# Redesigning an Antibody Fv Against a MORN Repeat Protein

Target, a MORN repeat protein from the Terrabacteria group: MIRVDEDDLDSEPYGPVLHREKPFTGETEDRLPDGTLVSRTTYVNGLPDGPEKEWYNDGSLRSEGQFQRGVPVGVQRTWNPDGNLVREIEFSDGGRVLHRRGFDTAGNVLWEDAG

Starting binder, an antibody Fv with heavy chain (HC) and light chain (LC): VH: EVKLEESGGGLVQPGGSMKLSCAASGFTYGFNITNWVRQSPEKGLEWVAEIIQFGKNGAIYYAESVKERFTILRDDSKSSVYLQMNSLRAEDTGIYYCSRPLGRGLRAFDYGMGVWGAGTTVTVSS VL: DIQMTQSPTSLSASVGETVTITCRTSENVYSFLTWYQQKQGKSPQVLVYNTNTLEDGVPSRFSGSGSGTQYSLKINSLQPEDFGTYYCQHDWSSRPTFGGGTKLEIK

The two are predicted to dock like this:
């Protein structure tokens, strides 16, 4: 799997992401100047496909979710810096937002919107 | 680098209608979040509406104060989002901004309103 | 909706001073807290997001801190370009709300 810096890619609005003028397949990374990894996104044929993850500067997981052929699917989750789950967004197989949820530190749902 | 530009504001009488435009330029890809935020001396900054776009699909959310009177529309060929405002009231007067979060893709849900346009003024007055 | 209470509402300070603006939330926003600067006649600009992460290009004299329901923006060694209005904002829930603003004026 090829990994490239996000700044090395080209795209048009809602079109495929290109690397050296071809649809990109691989992972993109975004890093701080000191090399700290802050995000990684998986692409197939220029479209997000597979996991997308983000980290806080100390390496703890901040968010994760996934795409299938450019469409968000499944559940996107967000944690606070202390490692507590704080938000979820659930997508249908067609990428419709089904629910958004927020959580307290004990894991109880504080709020929920239907899509 | 994304840049946003609002247009379409002006003077309108109570009960009237107006359509605002938010045009985006610069890098964008198939997942974007756009917010409308308004500002008045009386209420300060107030979130109005949000559209989440992924490909040709999306979800739209409204503040309770504007629900059923305002409608977000999109035109992907122009990289534009519109805010159709109907049944306008004096309290809708303000500067209307569109904004996008700093993050792209799913990261956008965690990055606030990082990119703002210059705003367009709406005045609802008889 | 989560209420956002900024203090002070206005503040006069001299170039070179250090000031702190606070934002109190009616419920926990779990560090999903953003600070904006707005200069007269301009749109808001992000200074700090996620409580303590500086936006690219923002001078290091700005810093954010806090957790739970209490957050702060600190500006060390004020410069002439720092005068304007500052807003806090949460995006923890699906209905983001803003503080009422803090106007920072030159003494």
């Amino acid at each position: 799997m090829i990994r490239v810096d996000e700044d090395d890619l080209d795209s048009e609005p809602y079109g495929p992401v290109l690397h050296r003028e071809k649809p990109f397949t691989g992972e993109t990374e975004d890093r701080l100047p000191d090399g700290t990894l802050v995000s990684r996104t998986t692409y197939v044929n220029g479209l997000p496909d597979g996991p997308e993850k983000e980290w806080y500067n100390d390496g703890s997981l901040r968010s994760e979710g996934q795409f299938q052929r450019g469409v968000p699917v499944g559940v996107q989750r967000t944690w606070n810096p202390d490692g507590n789950l704080v938000r979820e967004i659930e997508f249908s197989d067609g990428g419709r937002v089904l629910h958004r949820r927020g959580f307290d530190t004990a894991g109880n749902v504080l709020w929920e919107d239907a899509g | 680098e994304v840049k946003l530009e609002e247009s379409g504001g002006g003077l309108v009488q109570p009960g009237g209608s107006m359509k605002l435009s938010c045009a985006a330029s610069g890098f964008t890809y198939g997942f974007n979040i756009t917010n409308w935020v308004r500002q008045s001396p009386e209420k300060g900054l107030e979130w109005v509406a949000e559209i989440i776009q992924f490909g040709k699909n999306g979800a739209i959310y409204y503040a309770e104060s504007v629900k059923e009177r305002f409608t977000i529309l999109r035109d992907d060929s122009k990289s534009s989002v519109y805010l159709q405002m109907n049944s306008l009231r004096a309290e809708d007067t303000g500067i209307y901004y569109c904004s996008r979060p700093l993050g792209r893709g799913l990261r956008a849900f965690d990055y606030g309103m990082g990119v703002w346009g210059a705003g367009t003024t709406v005045t609802v007055s008889s | 909706d989560i209420q956002m209470t900024q203090s002070p509402t206005s503040l006069s300070a001299s170039v070179g001073e250090t000031v702190t603006i606070t934002c109190r939330t009616s419920e926990n926003v779990y560090s999903f807290l953003t600070w904006y600067q707005q200069k007269q006649g301009k749109s808001p600009q992000v200074l700090v997001y996620n409580t303590n992460t500086l936006e690219d290009g923002v001078p290091s004299r700005f810093s954010g801190s806090g957790s739970g329901t209490q957050y702060s923006l600190k500006i060390n060694s004020l410069q002439p370009e720092d005068f304007g209005t500052y807003y806090c904002q949460h995006d923890w829930s699906s209905r983001p709300t803003f503080g009422g603003g803090t106007k920072l004026e030159i003494k």

MORN repeats are short motifs that fold into β-hairpins and stack into an elongated sheet. The site combines strand residues, including Arg62, Arg87, Phe91, Arg100 and Trp111, with loops around Tyr14, Pro48 and Pro72. Glu52 and Glu54 add negative charge. In the starting model, the heavy chain covers the loops and much of the sheet, while the light chain sits near Val86, Arg87 and Trp111. Residues are numbered sequentially along each chain. Every structure and every binding outcome below was computed by a model; none was measured.

Each variant was built on the template, meaning the best design so far.

## 1. LC F32W + LC S93G

Computationally, the binder carrying LC F32W + LC S93G bound comparably to the template, which was kept. LC Phe32, in CDR-L1, had packed against the target's Thr78, Val86 and Arg87; Trp32 kept only Arg87. In CDR-L3, LC Ser93 had rested on the target's Trp111, and Gly93 made no lasting contact. The lost contacts do not explain the even result.

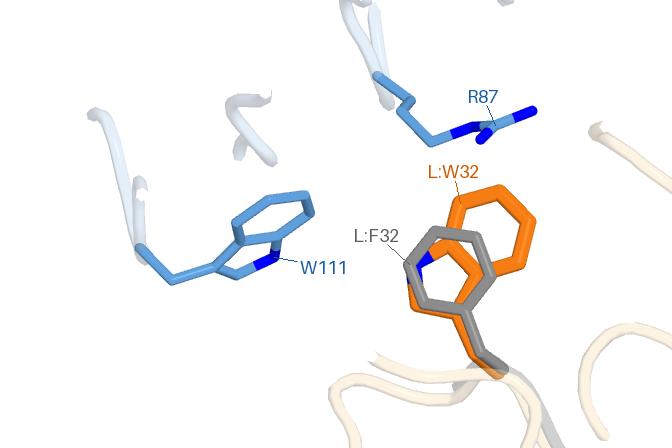
LC F32W near the target's Arg87 and Trp111, with the old side chain in gray, the new one in orange and target residues in blue; the old binder is laid onto the new pose. In every panel, a dashed line is a polar contact in that particular model; only those that persist from model to model count as bonds in the text.

## 2. HC F109Y

With HC F109Y in place, the binder was predicted to bind the target about equally well, and the template stayed. HC Phe109, in CDR-H3, packed on the target's Ile89 and Phe91, while its backbone hydrogen-bonded to Arg87. Tyr109 preserved all of this. The likely reason is that tyrosine keeps the aromatic ring and adds only a hydroxyl.

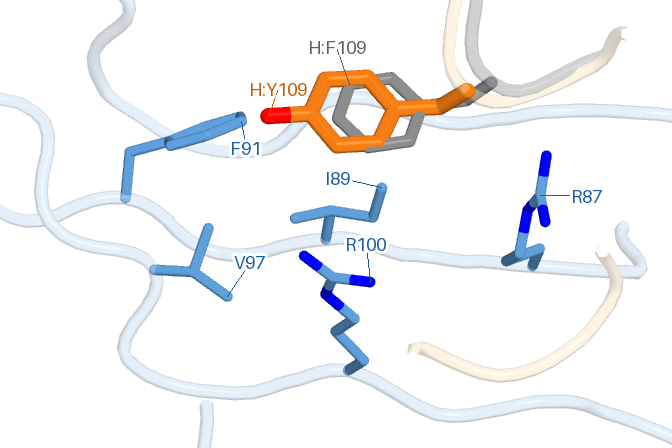
HC F109Y with the target's Arg87, Ile89, Phe91, Val97 and Arg100.

## 3. LC W92F

It seemed that LC W92F, placed in the template, was favorable to predicted binding, and it was carried forward. LC Trp92, in CDR-L3, had packed on the target's Val86, Arg87, Gly102, Phe103 and Trp111. Phe92 held Val86, Gly102 and Trp111 and added Leu110. A smaller aromatic ring may simply suit this greasy patch better. The gain came even though HC Gln53 lost its contacts with the target's Tyr14.

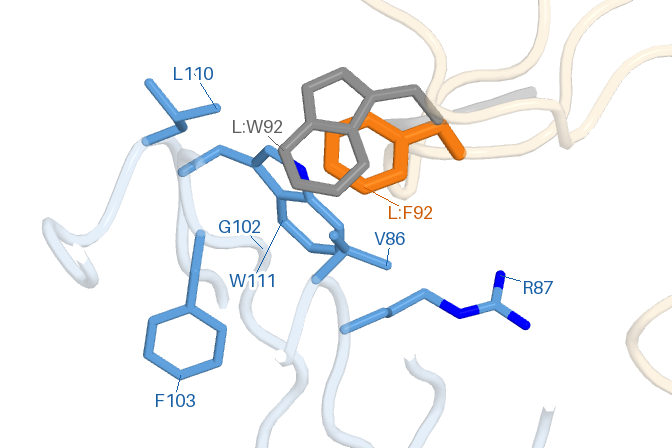
LC W92F with the target's Val86, Arg87, Gly102, Phe103, Leu110 and Trp111.

## 4. HC P101F + HC F109R

Relative to the template, HC P101F + HC F109R made a far poorer predicted binder, so neither change was kept. Both positions lie in CDR-H3. The backbone of HC Pro101 had hydrogen-bonded to the target's Tyr14, and HC Phe109 had packed on Gln76, Ile89 and Phe91. The model could not place either new side chain reliably. Arginine's charge probably sits poorly beside Ile89 and Phe91, but the pair does not separate its effect from that of P101F.

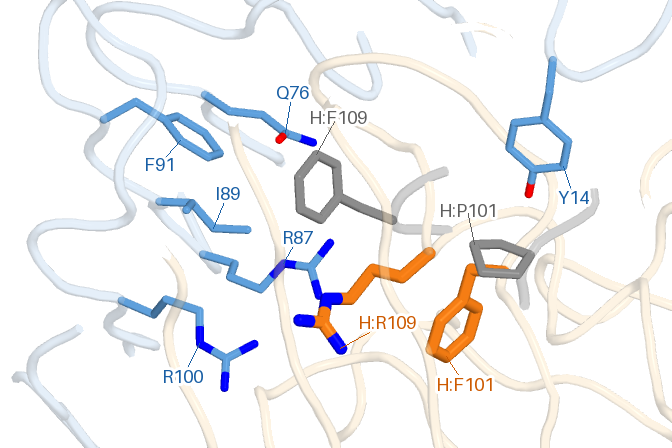
HC P101F and HC F109R with the target's Tyr14, Gln76, Arg87, Ile89, Phe91 and Arg100; the variant is laid onto the earlier design's pose.

## 5. HC Y29F

Computationally, the binder carrying HC Y29F bound less well than the template, which was retained. HC Tyr29, in CDR-H1, had packed on the target's Tyr14, Leu47 and Gly70 and shared a backbone-to-backbone hydrogen bond with Tyr14. Phe29 only grazed Ser11. Phenylalanine lacks tyrosine's hydroxyl, which may have helped hold the loop in place here.

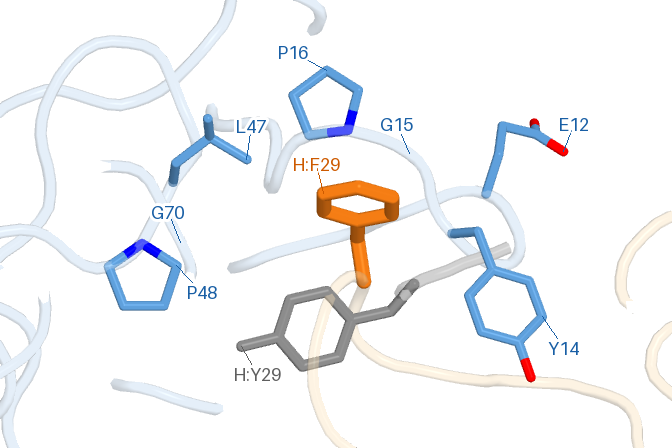
HC Y29F with the target's Glu12, Tyr14, Gly15, Pro16, Leu47, Pro48 and Gly70.

## 6. HC F27Y + LC Y30F

With HC F27Y + LC Y30F in place, the binder was predicted to bind the target worse, and the template stood. HC Phe27, in CDR-H1, had packed on the target's Tyr14; Tyr27 made only slight contact with Ser11. LC Tyr30, in CDR-L1, had packed on Val86 and Leu110, and Phe30 kept only Leu110. The salt bridge from HC Asp110 to the target's Arg62 also disappeared. Losing that charge pairing may have contributed, though the two changes cannot be judged separately.

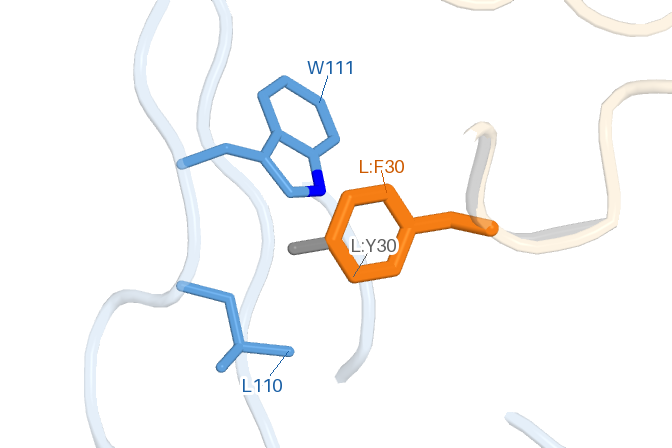
LC Y30F with the target's Leu110 and Trp111; the old binder is laid onto the new pose.

## 7. HC L106I + LC F92D

It seemed that HC L106I + LC F92D was unfavorable to predicted binding, and the template was unchanged. HC Ile106, in CDR-H3, kept its backbone hydrogen bond to the target's Glu52 and its packing on Phe67 and Gln76, but lost Leu106's contacts with Glu54, Ser63 and Glu64. LC Asp92 held none of Phe92's contacts with Val86, Gly102, Leu110 and Trp111. The binder also shifted on the target. A charged side chain is a poor substitute for an aromatic one on that patch, which may account for part of the loss.

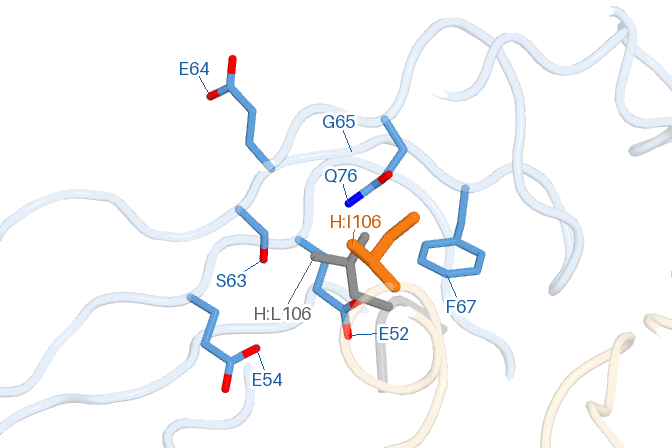
HC L106I with the target's Glu52, Glu54, Ser63, Glu64, Gly65, Phe67 and Gln76.

## 8. HC R107K + LC S31D

Relative to the template, HC R107K + LC S31D made a better predicted binder, and both changes were carried forward. HC Arg107, in CDR-H3, had formed salt bridges with the target's Glu6 and Asp30 and a hydrogen bond to Ser39. Lys107 made only fleeting contact with Asp30, Glu52 and Glu54. LC residue 31, in CDR-L1, had no lasting contact before or after. HC Leu102 and HC Val115 newly packed on the target's Tyr14, but the contacts at the changed positions do not explain the gain.

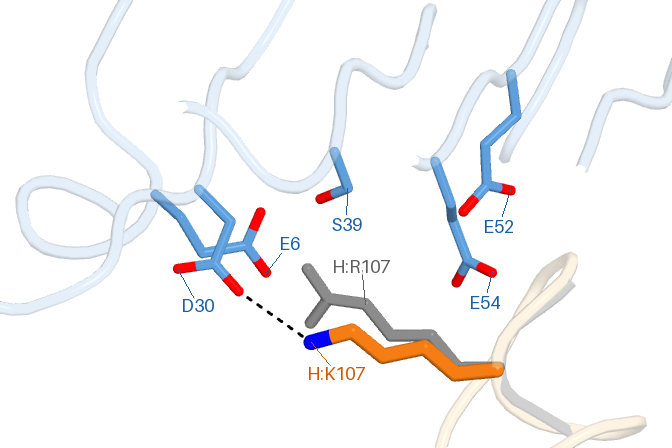
HC R107K with the target's Glu6, Asp30, Ser39, Glu52 and Glu54.

## 9. HC F109L + HC D110S

Computationally, the binder carrying HC F109L + HC D110S bound far less well than the template, which remained in use. Leu109 kept the backbone hydrogen bond to the target's Arg87 and packing on Gln76 and Ile89, but lost Phe91. HC Asp110, also in CDR-H3, had formed a salt bridge with Arg62 despite lying near the like-charged Glu54. Ser110 offered only a backbone hydrogen bond to Arg62. Serine has no charge to pair with arginine, a plausible part of the drop.

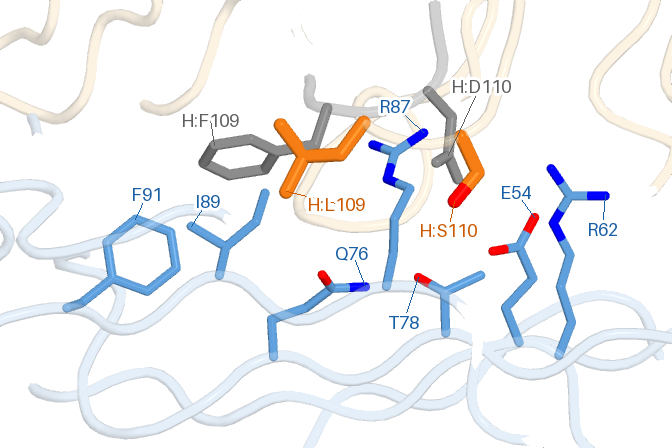
HC F109L and HC D110S with the target's Glu54, Arg62, Gln76, Thr78, Arg87, Ile89 and Phe91.

## 10. HC Y29F + HC F109L

With HC Y29F + HC F109L in place, the binder was predicted to bind the target far worse, and the template was kept. Phe29 gave up Tyr29's hydrogen bonds to the target's Tyr14 and Gly70 and its packing on Tyr14, Leu47, Pro48 and Gly70, settling on Val17 instead. Leu109 again lost only Phe91. Replacing an aromatic ring with an aliphatic chain may have weakened that contact, but the pair does not show how much each change cost.

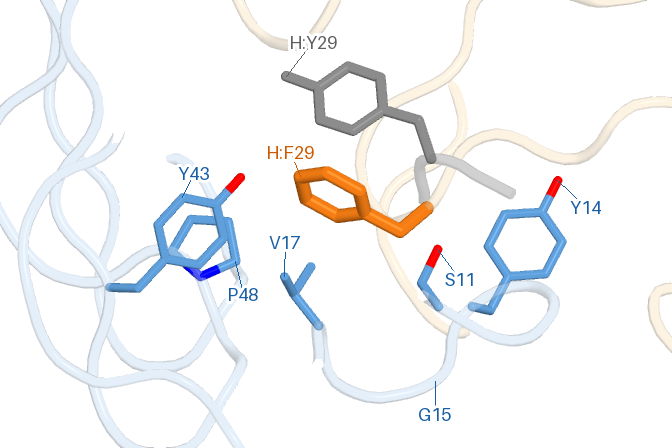
HC Y29F with the target's Ser11, Tyr14, Gly15, Val17, Tyr43 and Pro48; the old binder is laid onto the new pose.

## 11. HC K107R + LC F92W

It seemed that HC K107R + LC F92W was strongly unfavorable to predicted binding, and neither change was adopted. The pair restored the starting residues at both positions while LC Asp31 stayed. Arg107 packed on the target's Glu54, but LC Trp92 made no lasting contact, whereas Phe92 had packed on Val86, Gly102, Leu110 and Trp111. The binder shifted, and HC Val2 and HC Phe27 came away from the target's Tyr14. Tryptophan's greater bulk may be harder to accommodate here.

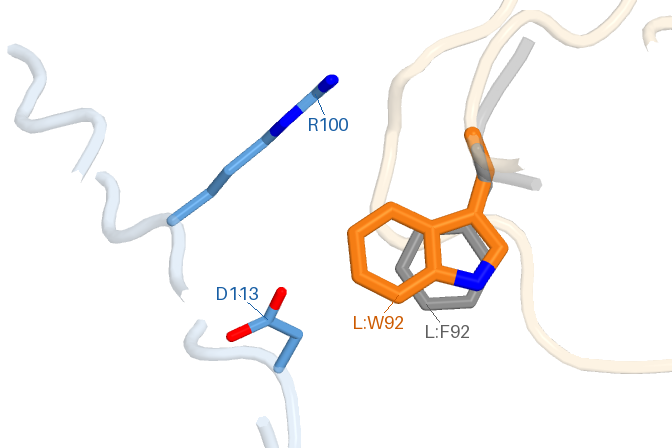
LC F92W with the target's Arg100 and Asp113; the old binder is laid onto the new pose.

## 12. HC F27E + HC F109R

Relative to the template, HC F27E + HC F109R made a far poorer predicted binder, and the template stayed. Glu27 packed on the target's Ser11 instead of Tyr14. Arg109 formed a salt bridge with Asp30 but lost Phe109's packing on Gln76, Ile89 and Phe91, and the binder shifted. One new charge pairing evidently did not compensate for putting two charged side chains where aromatic ones had been.

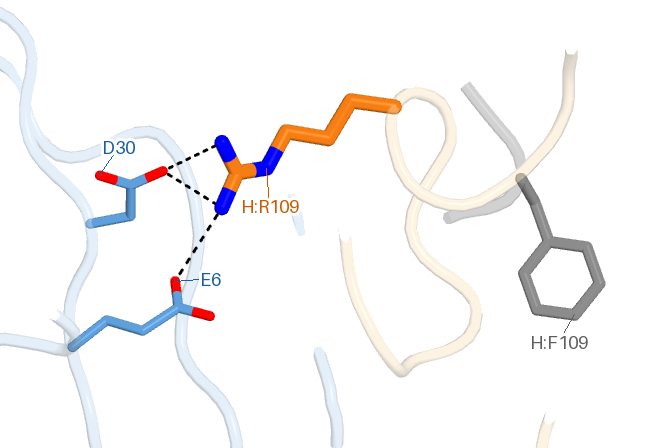
HC F109R with the target's Glu6 and Asp30; the old binder is laid onto the new pose.

## 13. HC Y29S + HC F109L

Computationally, the binder carrying HC Y29S + HC F109L bound far less well than the template, which was retained. Ser29 merely brushed the target's Ser11 and Tyr14, losing Tyr29's packing on Leu47, Pro48 and Gly70. Leu109 kept Ile89 but not Gln76 or Phe91. The binder shifted, and new contacts from HC Asn32 and HC Gln53 to Tyr14 did not rescue the prediction. Serine is probably too small to replace tyrosine's packing.

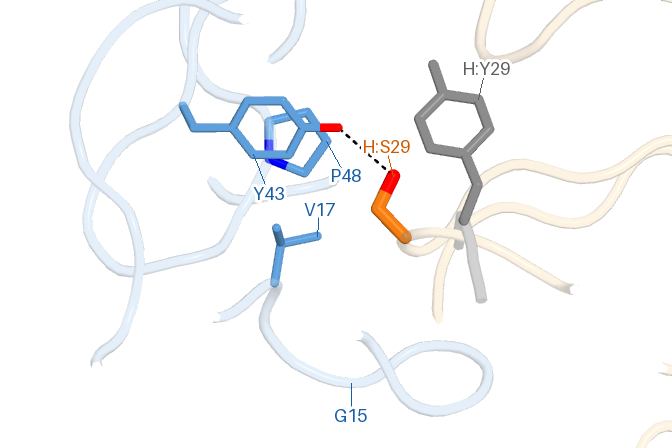
HC Y29S with the target's Gly15, Val17, Tyr43 and Pro48; the old binder is laid onto the new pose.

## 14. HC G103Y + LC Y30E

With HC G103Y + LC Y30E in place, the binder was predicted to bind the target far worse, and the template stood. HC Gly103, in CDR-H3, had lightly touched the target's Pro13 and Tyr14; Tyr103 touched only Tyr14. LC Glu30 gained a hydrogen bond to Asn80 and kept Val86, but lost Leu110. HC Phe27 and HC Tyr29 also stopped packing on Tyr14. A bulky ring in place of glycine may have disturbed this region, though the pair leaves that unproven.

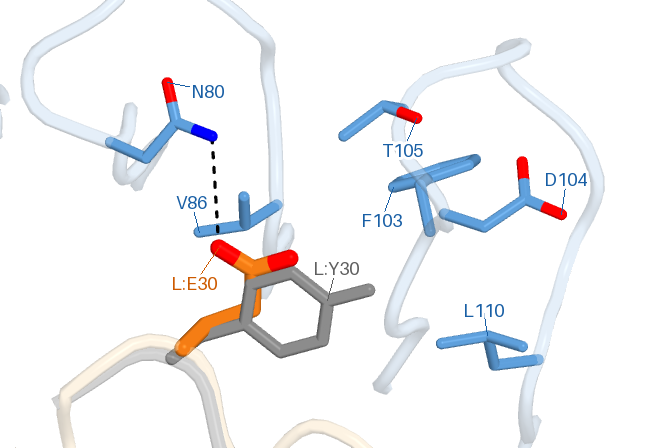
LC Y30E with the target's Asn80, Val86, Phe103, Asp104, Thr105 and Leu110.

## 15. HC R104S + HC K107R

It seemed that HC R104S + HC K107R was strongly unfavorable to predicted binding, and the template was unchanged. The side chain of HC Arg104, in CDR-H3, had hydrogen-bonded to the backbone of the target's Glu12 and Gly15 and packed on Pro13, Val17 and Pro48. Ser104 only skimmed Glu6 and Glu52. Arg107 regained salt bridges with Glu6 and Asp30, yet the prediction still fell sharply. Serine is likely too short to replace arginine's contacts.

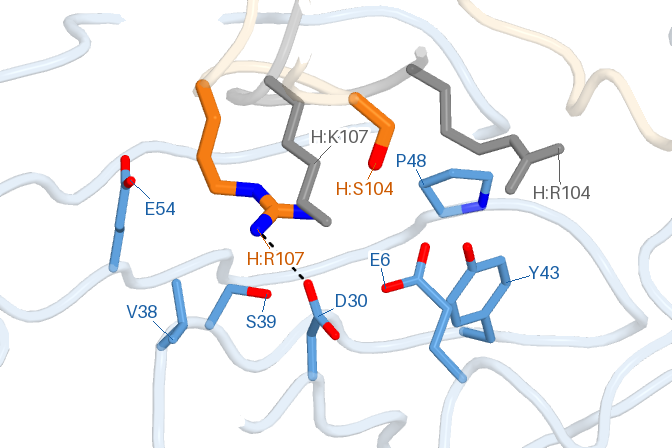
HC R104S and HC K107R with the target's Glu6, Asp30, Val38, Ser39, Tyr43, Pro48 and Glu54.

## 16. LC T51I + LC S94T

Relative to the template, LC T51I + LC S94T made a better predicted binder, and both changes were adopted. LC residue 51, in CDR-L2, had no lasting contact before or after. In CDR-L3, LC Ser94 had hydrogen-bonded to the target's Asp113; Thr94 packed on Arg100 and Trp111 instead. Threonine's extra methyl may favor that packing. Elsewhere, LC Asp31 gained a salt bridge with the target's Arg62, and HC Tyr111 a hydrogen bond to Glu54.

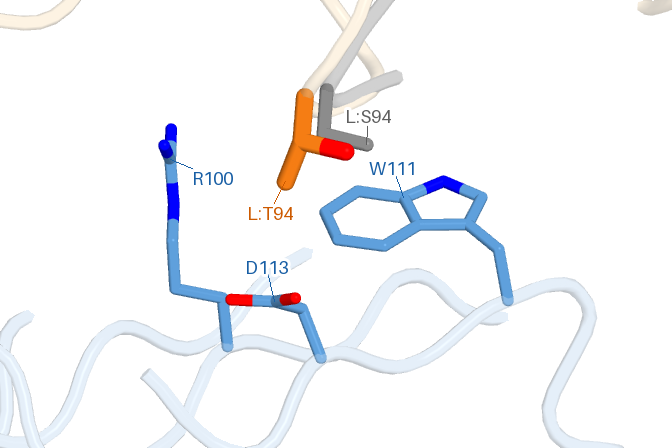
LC S94T with the target's Arg100, Trp111 and Asp113.

## The final design

The last template was the best design overall, predicted to bind far better than the starting binder. It carries HC R107K + LC S31D + LC T51I + LC W92F + LC S94T.

Final binder: VH: EVKLEESGGGLVQPGGSMKLSCAASGFTYGFNITNWVRQSPEKGLEWVAEIIQFGKNGAIYYAESVKERFTILRDDSKSSVYLQMNSLRAEDTGIYYCSRPLGRGLKAFDYGMGVWGAGTTVTVSS VL: DIQMTQSPTSLSASVGETVTITCRTSENVYDFLTWYQQKQGKSPQVLVYNINTLEDGVPSRFSGSGSGTQYSLKINSLQPEDFGTYYCQHDFSTRPTFGGGTKLEIK

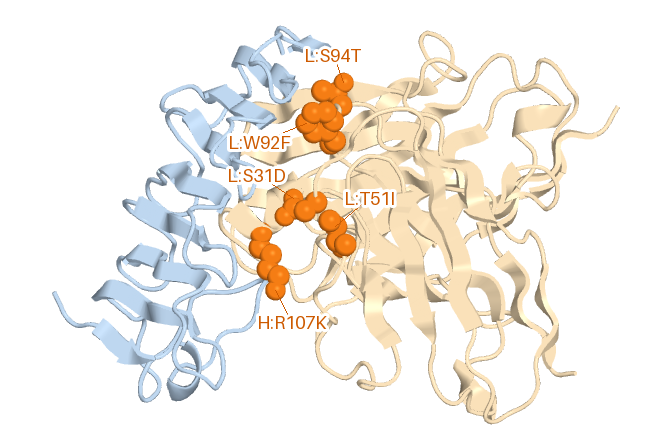
The whole final complex, with the target in pale blue, the binder in pale orange and the side chains that differ from the start as orange spheres.

## What this target wants from a binder

The predictions favor an aromatic anchor at each end of the heavy-chain footprint. At HC 29, tyrosine is preferred for the target's Tyr14 loop: phenylalanine alone was worse, and serine failed alongside another change. At HC 109, phenylalanine or tyrosine suits the surface near Ile89 and Phe91, while leucine and arginine appeared only in losing pairs. HC Phe27 also seems worth keeping against Tyr14.

Between these anchors, the predictions favor a long, basic arginine at HC 104, leucine at HC 106 and an acidic aspartate at HC 110 to pair with the target's Arg62 and Arg87. The evidence for all three comes from paired changes, so it is suggestive. Lysine at HC 107 belongs to the best design, but its own contribution is unresolved.

On the light chain, the clearest preference is phenylalanine at LC 92, a mid-sized aromatic beside Gly102, Leu110 and Trp111. Tyrosine at LC 30 and threonine at LC 94 look suitable, and aspartate at LC 31 can reach Arg62, though none of these was tested alone. Above all, the predictions advise against placing charge in the aromatic positions, shortening HC Arg104, or counting on one new salt bridge to repay lost packing.